# Reading a Charged, Aromatic Surface: Lessons from One Designed Minibinder

How does a small helical protein hold a surface where positive and negative side chains sit side by side, with exposed aromatic rings between them? Each arginine wants an acid or a flat ring nearby, each glutamate wants a base, and the rings want to be covered. A side chain that suits one neighbour can offend the next. The target here is an aminomethyltransferase folate-binding domain-containing protein from Rhodospirillales, and the binder is a 94-residue minibinder. Every structure and every verdict on binding below comes from computation, not from an experiment.

Target sequence: MAPGTVSPTAFSRRSYVYRSLEAKGAEWAALRDAAVAMRLGRPVEEEVGIGRRLGLTDLSPLPRTGFKGTGTIEWLTSQGLTIGPESNMAYRQADGSLAARLAPSEIFLIDGLKGEAGLIDRLNGAWAWGTEKPRKLIGYPMPRSESHCWFMVSGWQAPAMFAKVCGVDLRAHKFKQGQIAQTSVAKISAIAIRDYFGELPAYHLLTDSASAEYMWACIVDAMAEFGGQPIGLAALRRLAETR

Starting binder sequence: GKTAAELFEEIEELLEEVEEIDDEEVREAFKEAKEYAEKIAEAFKKNDREEIIKYEKEMYRTFDDVDLDDEQRKFRNKFFKLYSELYFALFRAR

A model of the two together, with the target as the first chain:
């Protein structure tokens, strides 16, 4: 095994779509306690081009957390988060994480693409010792307790692809950066969040982890008409940095 | 795999079918998209990454404000699938 690559079977956490990624020739790297598919059998520059046009990336191994209940926004603000007043909006944090306000007192916090979990770790630590705190939405970071799989669909063709599987109009002039749709995608409940990716459309897609293989397969099928393909995290990171 | 020349021939054939569409705005969008694909091919010859990204963005935007029916959306999707193959042919030829 080359330096900087790992076997995904050596980790307690890995992609819910591991077999699909292996079939694409995934190269795995360690990210905290998880194995992440960094490249899927093509040079990274080719995957960047795919991601700019229509790419699908598995972000499920990346850190996330959540909080819900009376006092959630006040507590998170006291911890240094910047959260605006609108539900169904996502708010970028200083460390690159994204606070998705799903309801007046509910935040789903997803990490930035580097997966460093600075804010997430600090919040989970502060929550563990607090005596008056919001109900935790997402369980502690245990391999089998994650409630959602997490994908990103990126590229100019992403809105057109979503039109095949989602009733919400996700075109850039209809669905602004930071907006959230809690809706059906491929006939199952999902959360779609338009990231702050410059002019390039990029959407986080979160759904029940038990549905991960189904959702992945449906998106792969839907994107085939447009020439879209899965890509690794290395290409997505580069795409995020060069737009 | 197909060459860039073969892929441009397929794009030209697609535009011949598009000429039968009774909607000038739709026909013009396809023409502009093809012109951008040609500019992208020239940018590949110059190895000008900034131009490639710029023209690709403009090419995809040619349909932003154009109302397409179901059949016309199939033509658009076929165009961009051909373009994605063209991109790889151009990239590999560098």
């Amino acid at each position: 095994m080359a330096p900087g690559t790992v076997s995904p079977t050596a980790f307690s956490r890995r992609s819910y779509v591991y077999r699909s990624l292996e079939a694409k020739g995934a190269e795995w790297a360690a990210l905290r306690d998880a194995a992440v598919a960094m490249r899927l059998g093509r040079p990274v520059e080719e995957e960047v081009g795919i991601g700019r046009r229509l790419g699908l990336t598995d972000l499920s191994p990346l850190p996330r957390t959540g909080f819900k209940g009376t006092g959630t926004i006040e507590w998170l603000t006291s911890q240094g988060l910047t959260i605006g007043p609108e539900s169904n909006m996502a708010y970028r944090q200083a460390d690159g994480s994204l606070a998705a306000r799903l309801a007046p007192s509910e935040i789903f916090l997803i990490d930035g693409l580097k997966g460093e979990a600075g804010l997430i770790d600090r919040l989970n630590g502060a929550w563990a010792w607090g005596t008056e705190k919001p109900r935790k939405l997402i369980g502690y970071p245990m391999p089998r307790s994650e409630s959602h799989c997490w994908f990103m669909v990126s590229g100019w063709q992403a809105p057109a692809m979503f039109a095949k599987v989602c009733g919400v109009d996700l075109r850039a002039h209809k669905f602004k950066q930071g907006q959230i749709a809690q809706t059906s995608v491929a006939k199952i409940s999902a959360i779609a969040i338009r990231d702050y990716f410059g002019e390039l459309p990029a959407y986080h897609l979160l759904t029940d982890s038990a549905s991960a293989e189904y959702m992945w397969a449906c998106i792969v099928d839907a994107m085939a008409e447009f020439g879209g393909q899965p890509i690794g995290l290395a290409a997505l990171r580069r795409l995020a940095e060069t737009r | 795999g197909k060459t860039a020349a073969e892929l441009f021939e397929e794009i030209e054939e697609l535009l011949e079918e598009v000429e039968e569409i009774d909607d000038e705005e739709v026909r013009e969008a396809f023409k502009e998209a093809k012109e951008y694909a040609e500019k992208i091919a020239e940018a590949f010859k110059k190895n000008d990454r900034e131009e490639i990204i710029k023209y690709e963005k403009e090419m995809y935007r040619t349909f932003d404000d154009v109302d397409l029916d179901d059949e016309q959306r199939k033509f658009r999707n076929k165009f961009f699938k051909l373009y994605s193959e063209l991109y790889f042919a151009l990239f590999r030829a560098r």

The binder uses two helices, its third and fourth. In the starting model, Tyr60 and Glu56 on helix 3 lie against target Arg53, while Lys57 and Arg61 pair with target Glu199. On helix 4, Asn77 meets target Glu225 and Phe226, and Phe88 and Phe91 cover the stretch around target Glu46.

## The face shared by helices 3 and 4

Good or bad for binding: Ile53 to Val, Tyr60 to Lys and Ser84 to Asp, all at once? In the parent sequence, Ile53 rests on target Arg52, Tyr60 covers target Arg53, Trp156 and Gln157, and Ser84 lies against Arg53. Bad, by a large predicted margin, so the parent sequence stays. The model finds no reliable placement for this candidate. One likely contributor is Lys60, which swaps a ring for a positive charge beside an arginine.

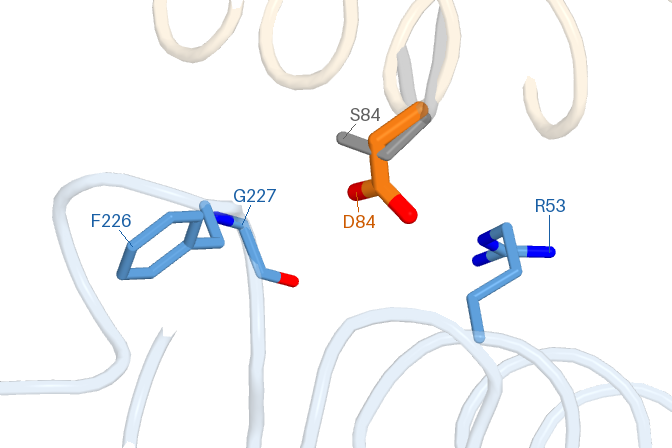
Ser84 to Asp, with the old side chain in gray, the new one in orange and target Arg53, Phe226 and Gly227 in blue, the variant laid onto the earlier design's pose. Only one of the repeated predictions is pictured each time, with dashes for its possible hydrogen bonds; some don't hold up in repeat predictions, and the text doesn't count them.

How would you describe the impact of Lys57 to Ala, Asn77 to His and Phe80 to Leu? Lys57 packs against target Trp156 and forms a salt bridge with Glu199, Asn77 hydrogen-bonds to Glu225 and touches Phe226, and Phe80 sits on Gln157. Negative, most likely, and strongly so; the parent sequence is kept. Again the predicted docking is lost. Alanine cannot replace the charge of Lys57, which may be part of the cost, but the three substitutions cannot be separated.

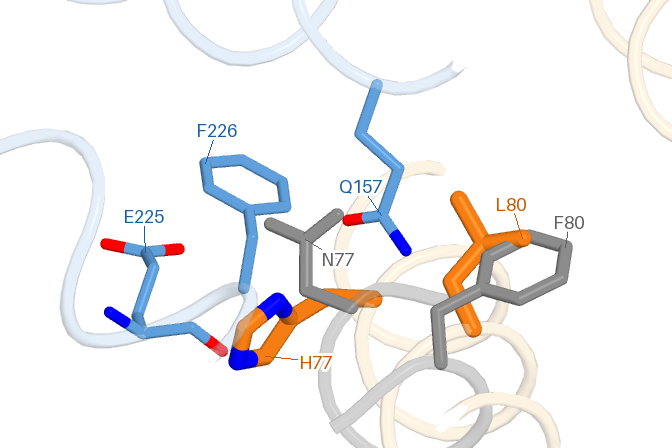
Asn77 to His and Phe80 to Leu, near target Gln157, Glu225 and Phe226.

What do Lys81 to Tyr and Ser84 to Asp do to the interaction with the target? On helix 4, Lys81 only grazes the target from Ala224 to Gly227, while Ser84 lies on Arg53. The prediction is that they loosen it greatly, and the parent sequence carries on. No dependable pose remains. An acid facing Arg53 sounds attractive, so simple charge matching does not explain this result, and the contacts offer no better answer.

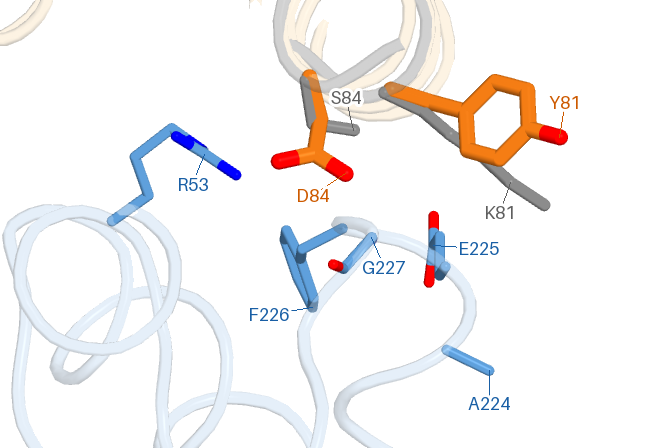
Lys81 to Tyr and Ser84 to Asp, near target Arg53, Ala224, Glu225, Phe226 and Gly227, the variant laid onto the earlier design's pose.

Is it good or bad for binding to make Tyr60 to Phe and Phe88 to Met together? Tyr60 covers target Arg53, Trp156 and Gln157; Phe88, further along helix 4, packs on Glu46 and Ile50. Good, according to the prediction, and this candidate becomes the parent sequence. Phe60 keeps all three of its neighbours, while Met88 keeps Glu46 but gives up Ile50. Perhaps the ring at 60 matters more than its hydroxyl, though the pair shares the credit.

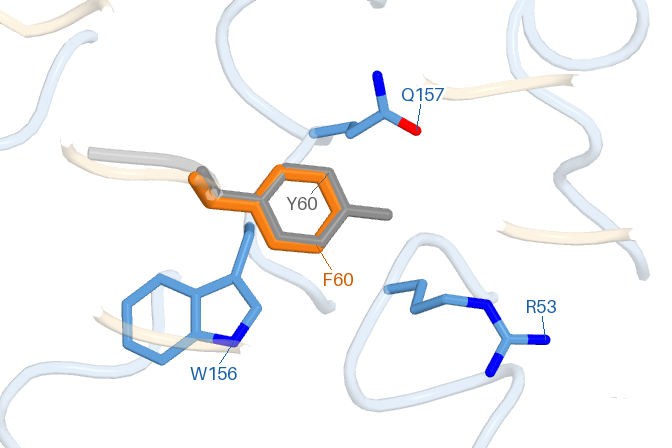
Tyr60 to Phe, near target Arg53, Trp156 and Gln157.

## Along the arginines and the glutamates

What impact would you expect from Ile53 to Gln with Arg76 to Lys? Ile53 packs on target Arg52, and Arg76, on helix 4, just brushes Ala160. Negative, most likely, so the parent sequence is unchanged. Gln53 still packs on Arg52 and its backbone gains a hydrogen bond there, yet Lys76 loses its touch and Ser84 no longer packs on Arg53. A polar side chain may be a poorer fit than a greasy one at 53, but the pair leaves that open.

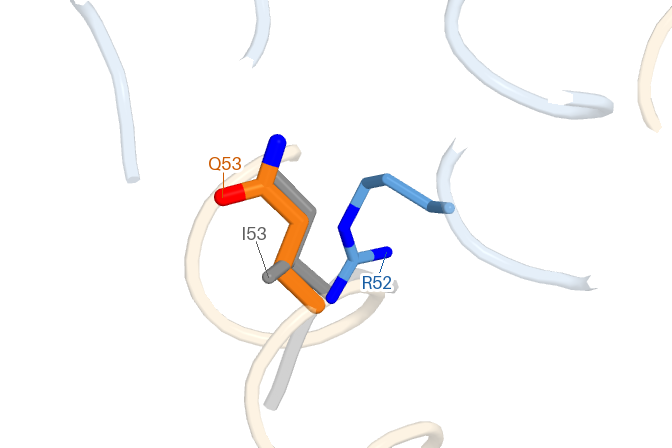
Ile53 to Gln, near target Arg52.

Suppose Arg61 to Tyr and Phe80 to Pro arrive together: what happens to the interaction? Arg61 forms a salt bridge with target Glu199, and Phe80 packs on Gln157. It is predicted to loosen, and the candidate is set aside. Tyr61 has no lasting contact. Pro80 reaches both Gln157 and Phe226, and new hydrogen bonds appear from Glu56 to Trp156 and from the side chain of Ser84 to the backbone of Gly227, but Ser84 stops packing on Arg53. Proline fits poorly inside a helix, which may outweigh those gains.

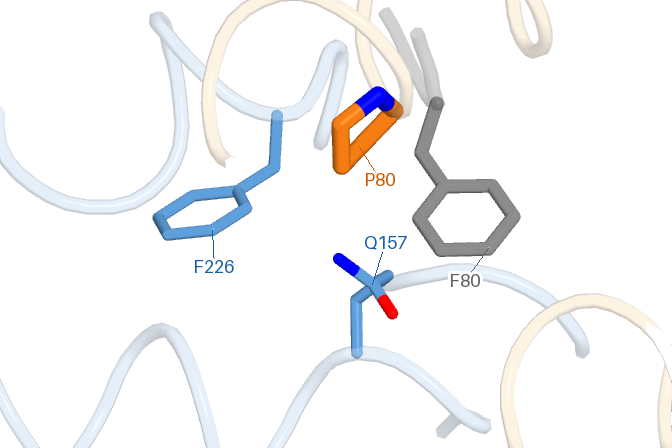
Phe80 to Pro, near target Gln157 and Phe226.

Good or bad for binding: Tyr83 to Lys and Phe91 to Tyr? Both residues are on helix 4, Tyr83 against target Arg53 and Phe91 against Glu45 and Glu46. Bad, and heavily so in the model; the parent sequence holds its place. Tyr91 keeps both glutamates and Met88 picks up Ile50, but Lys83 has no steady contact. Like charges repel, so a lysine near Arg53 is a plausible culprit.

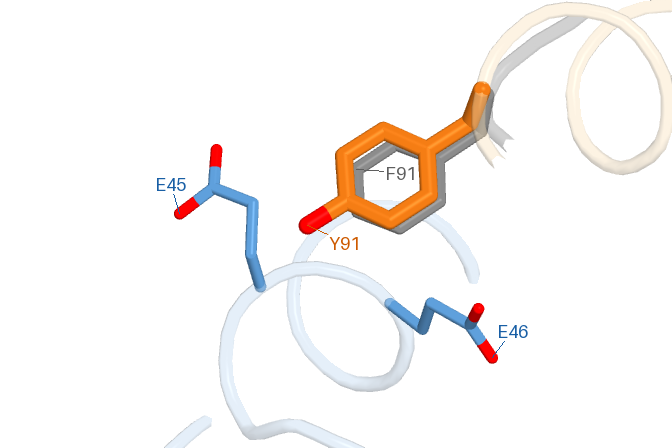
Phe91 to Tyr, near target Glu45 and Glu46.

And the impact of Ile53 to Val with Arg76 to Asp? Here Ile53 again packs on target Arg52, and Arg76 again brushes Ala160. Negative, most likely, and by a wide margin, so nothing is carried forward. The predicted pose falls apart. Valine is only slightly smaller than isoleucine, while aspartate reverses the charge at 76; the contacts do not say which matters more.

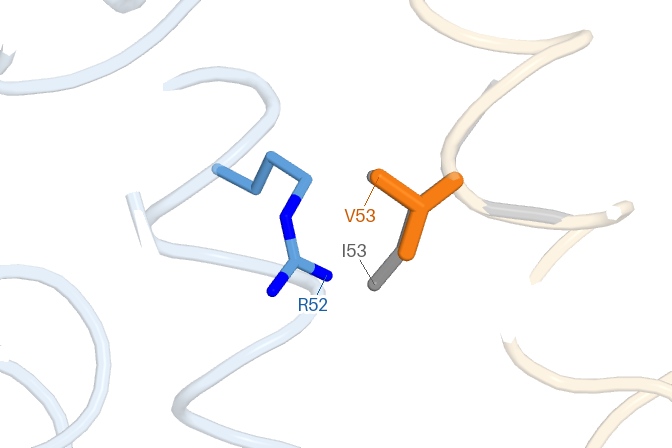
Ile53 to Val, near target Arg52, the variant laid onto the earlier design's pose.

Next come Arg49 to Glu and Ser84 to Pro. Do they tighten or loosen the grip? Arg49, on helix 3, lightly touches target Glu45, and Ser84 packs on Arg53. They loosen it, the model predicts, and the parent sequence remains. Glu49 makes no steady contact, Pro84 has only a faint touch on Arg53 and Phe226, and Lys81 loses its packing on Phe226. A glutamate facing Glu45 and a proline within a helix are both reasonable suspects.

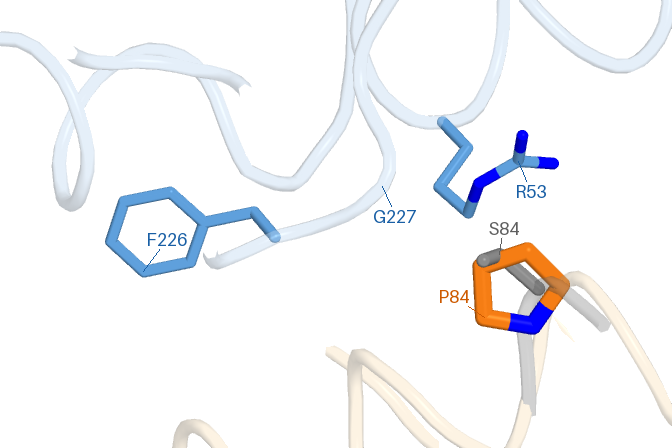
Ser84 to Pro, near target Arg53, Phe226 and Gly227.

## The edge around Phe226

Good or bad for binding: Phe80 to Ser and Ser84 to Asn? Phe80 packs on target Gln157, and Ser84 on Arg53. Good, the prediction says, and both substitutions enter the parent sequence. The side chains of Ser80 and Asn84 now hydrogen-bond to the backbone of Phe226, and Asn84 also bonds to Arg53. Lys81 joins Phe226 backbone to backbone, and Glu56 forms a salt bridge with Arg52. Small polar side chains probably let the helix satisfy this edge, though the two changes act together.

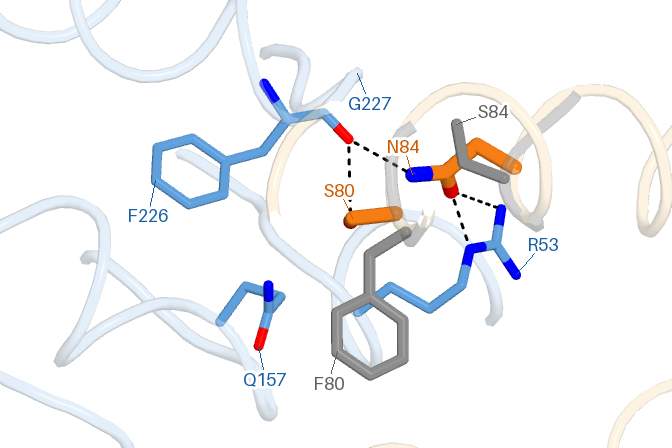
Phe80 to Ser and Ser84 to Asn, near target Arg53, Gln157, Phe226 and Gly227.

How might Ala37 to Val, Glu38 to Asp and Asn84 to Ser affect binding? The first two lie on helix 2, away from the target; Asn84 bonds to target Arg53 and to the backbone of Phe226. The impact is positive, most likely, and all three are carried forward. Oddly, contacts are lost: Ser84 keeps only its hydrogen bond to Arg53, Ser80 drops its bond to the Phe226 backbone, and Tyr87 drops one to Arg52. The listed contacts do not explain the gain.

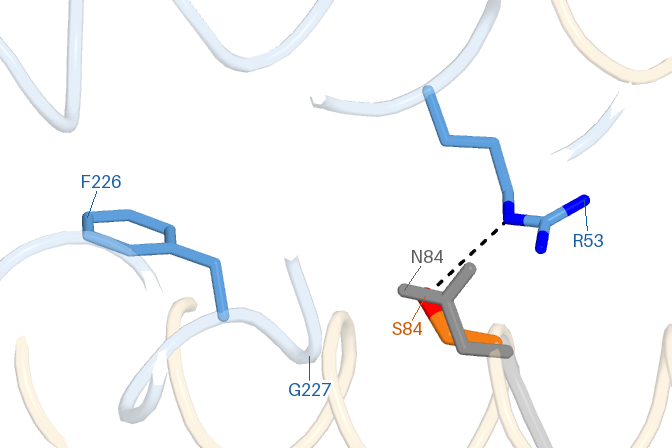
Asn84 to Ser, near target Arg53, Phe226 and Gly227.

## From the outskirts back to the centre

What do Glu32 to Lys, on helix 2, and Phe75 to Leu, on helix 4, do to the interaction? Neither old residue has a steady contact with the target. Nothing notable is expected; the interaction holds, and the parent sequence stays. The new residues do not touch the target either, which fits the flat result.

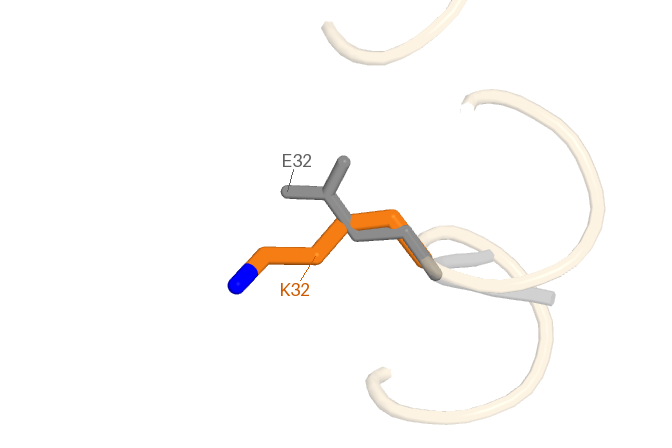
Glu32 to Lys, with no target residue close enough to be drawn.

Are Glu56 to Asp and Tyr83 to Phe good or bad for binding? Glu56 packs on target Arg53 and forms a salt bridge with it, and Tyr83 packs on the same arginine. Bad, with a large predicted loss, so the parent sequence is retained. No trustworthy pose survives. Aspartate keeps the charge on a shorter side chain, so reach may matter at 56, but the loss of the hydroxyl at 83 could contribute too.

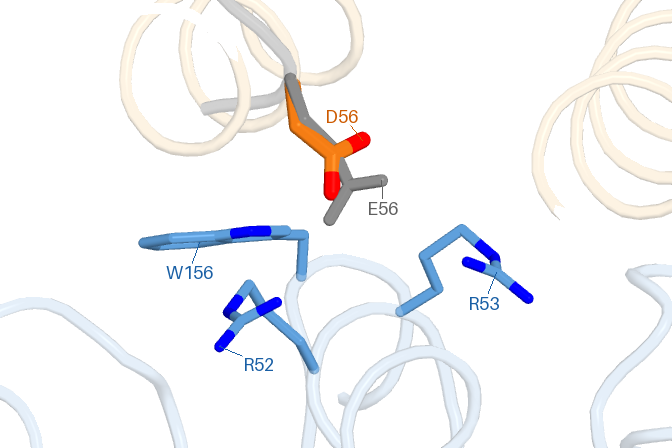
Glu56 to Asp, near target Arg52, Arg53 and Trp156.

Now take Arg61 to Leu, with Glu71 to Lys on helix 4. What is the likely impact? Arg61 holds a salt bridge with target Glu199; Glu71 touches nothing on the target. Negligible, most likely, and the parent sequence is not replaced. Leu61 makes no steady contact, so the salt bridge disappears at no clear predicted cost. Lys57, which also pairs with Glu199, may be enough there.

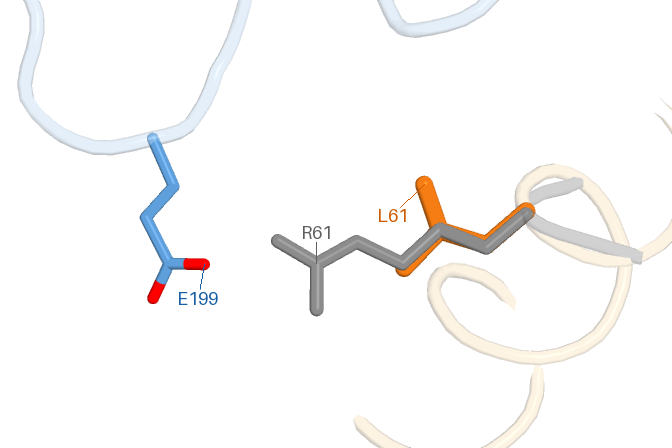
Arg61 to Leu, near target Glu199.

Does the interaction change with Glu71 to Lys and Gln72 to Met? Both sit on helix 4 without steady target contacts. Nothing notable is predicted; the interaction holds, and the parent sequence continues. The new side chains stay clear of the target, and the one added contact, Ser84 packing on Arg53, brings no visible benefit.

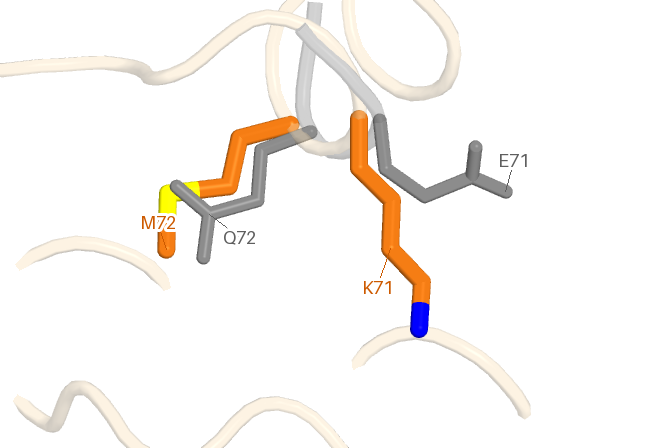
Glu71 to Lys and Gln72 to Met, with no target residue close enough to be drawn.

Good or bad for binding: Arg49 to Met, Asp69 to Asn and Ser80 to Met? Arg49 and the loop residue Asp69 have no steady contact, while Ser80 hydrogen-bonds to target Gln157 and packs on it and on Phe226. Bad, the model suggests, and the parent sequence stands. Met80 keeps only its packing on Gln157, and Lys81 loses its backbone bond to Phe226 and its packing on Gly227. Methionine is bulkier and cannot replace serine's hydroxyl, a likely reason if position 80 drives the loss.

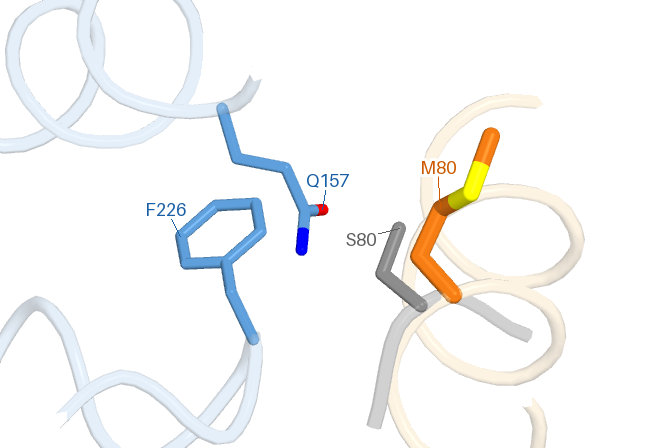
Ser80 to Met, near target Gln157 and Phe226.

## The finished interface and what the target wants

The best candidate is therefore the one that gained Val37, Asp38 and Ser84. Compared with the start, it carries Val37, Asp38, Phe60, Ser80 and Met88; position 84 has returned to serine. Its predicted binding is far better than that of the starting design, and its modelled interface is confident.

Final binder sequence: GKTAAELFEEIEELLEEVEEIDDEEVREAFKEAKEYVDKIAEAFKKNDREEIIKYEKEMFRTFDDVDLDDEQRKFRNKFSKLYSELYMALFRAR

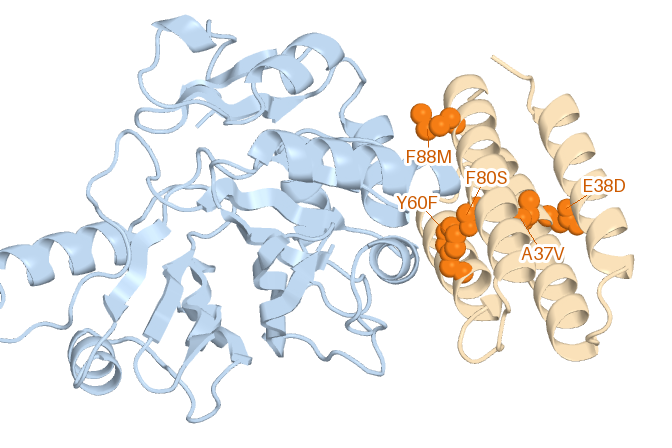
The whole final complex, target in pale blue and binder in pale orange, with the side chains that differ from the start as orange spheres.

The predictions favor a binder that surrounds target Arg53 with complementary chemistry: an aromatic ring at 60, glutamate at 56 and tyrosine at 83. Lysine at 60 or 83 appears only in candidates with large losses, as does the shorter aspartate at 56, though always in company. Isoleucine is the safest choice at 53 beside Arg52, since valine and glutamine both appear only in weaker candidates.

Near Phe226 and Gln157, position 80 favors a small polar residue: serine arrives with a gain, while leucine, proline and methionine all come with losses. Serine and asparagine both work at 84; aspartate and proline there are best avoided. Keep Lys57 for Glu199 and Asn77 for Glu225, with the caution that they are tested only together. Arg61 looks dispensable, since leucine there costs nothing clear.

At the Glu45 and Glu46 end, Phe91 and Met88 serve the final design, but no candidate isolates either one. Positions 32, 71, 72 and 75 lie off the interface and tolerate the changes tried. Above all, these predictions reward fit around Arg53 and Phe226 more than the sheer number of contacts.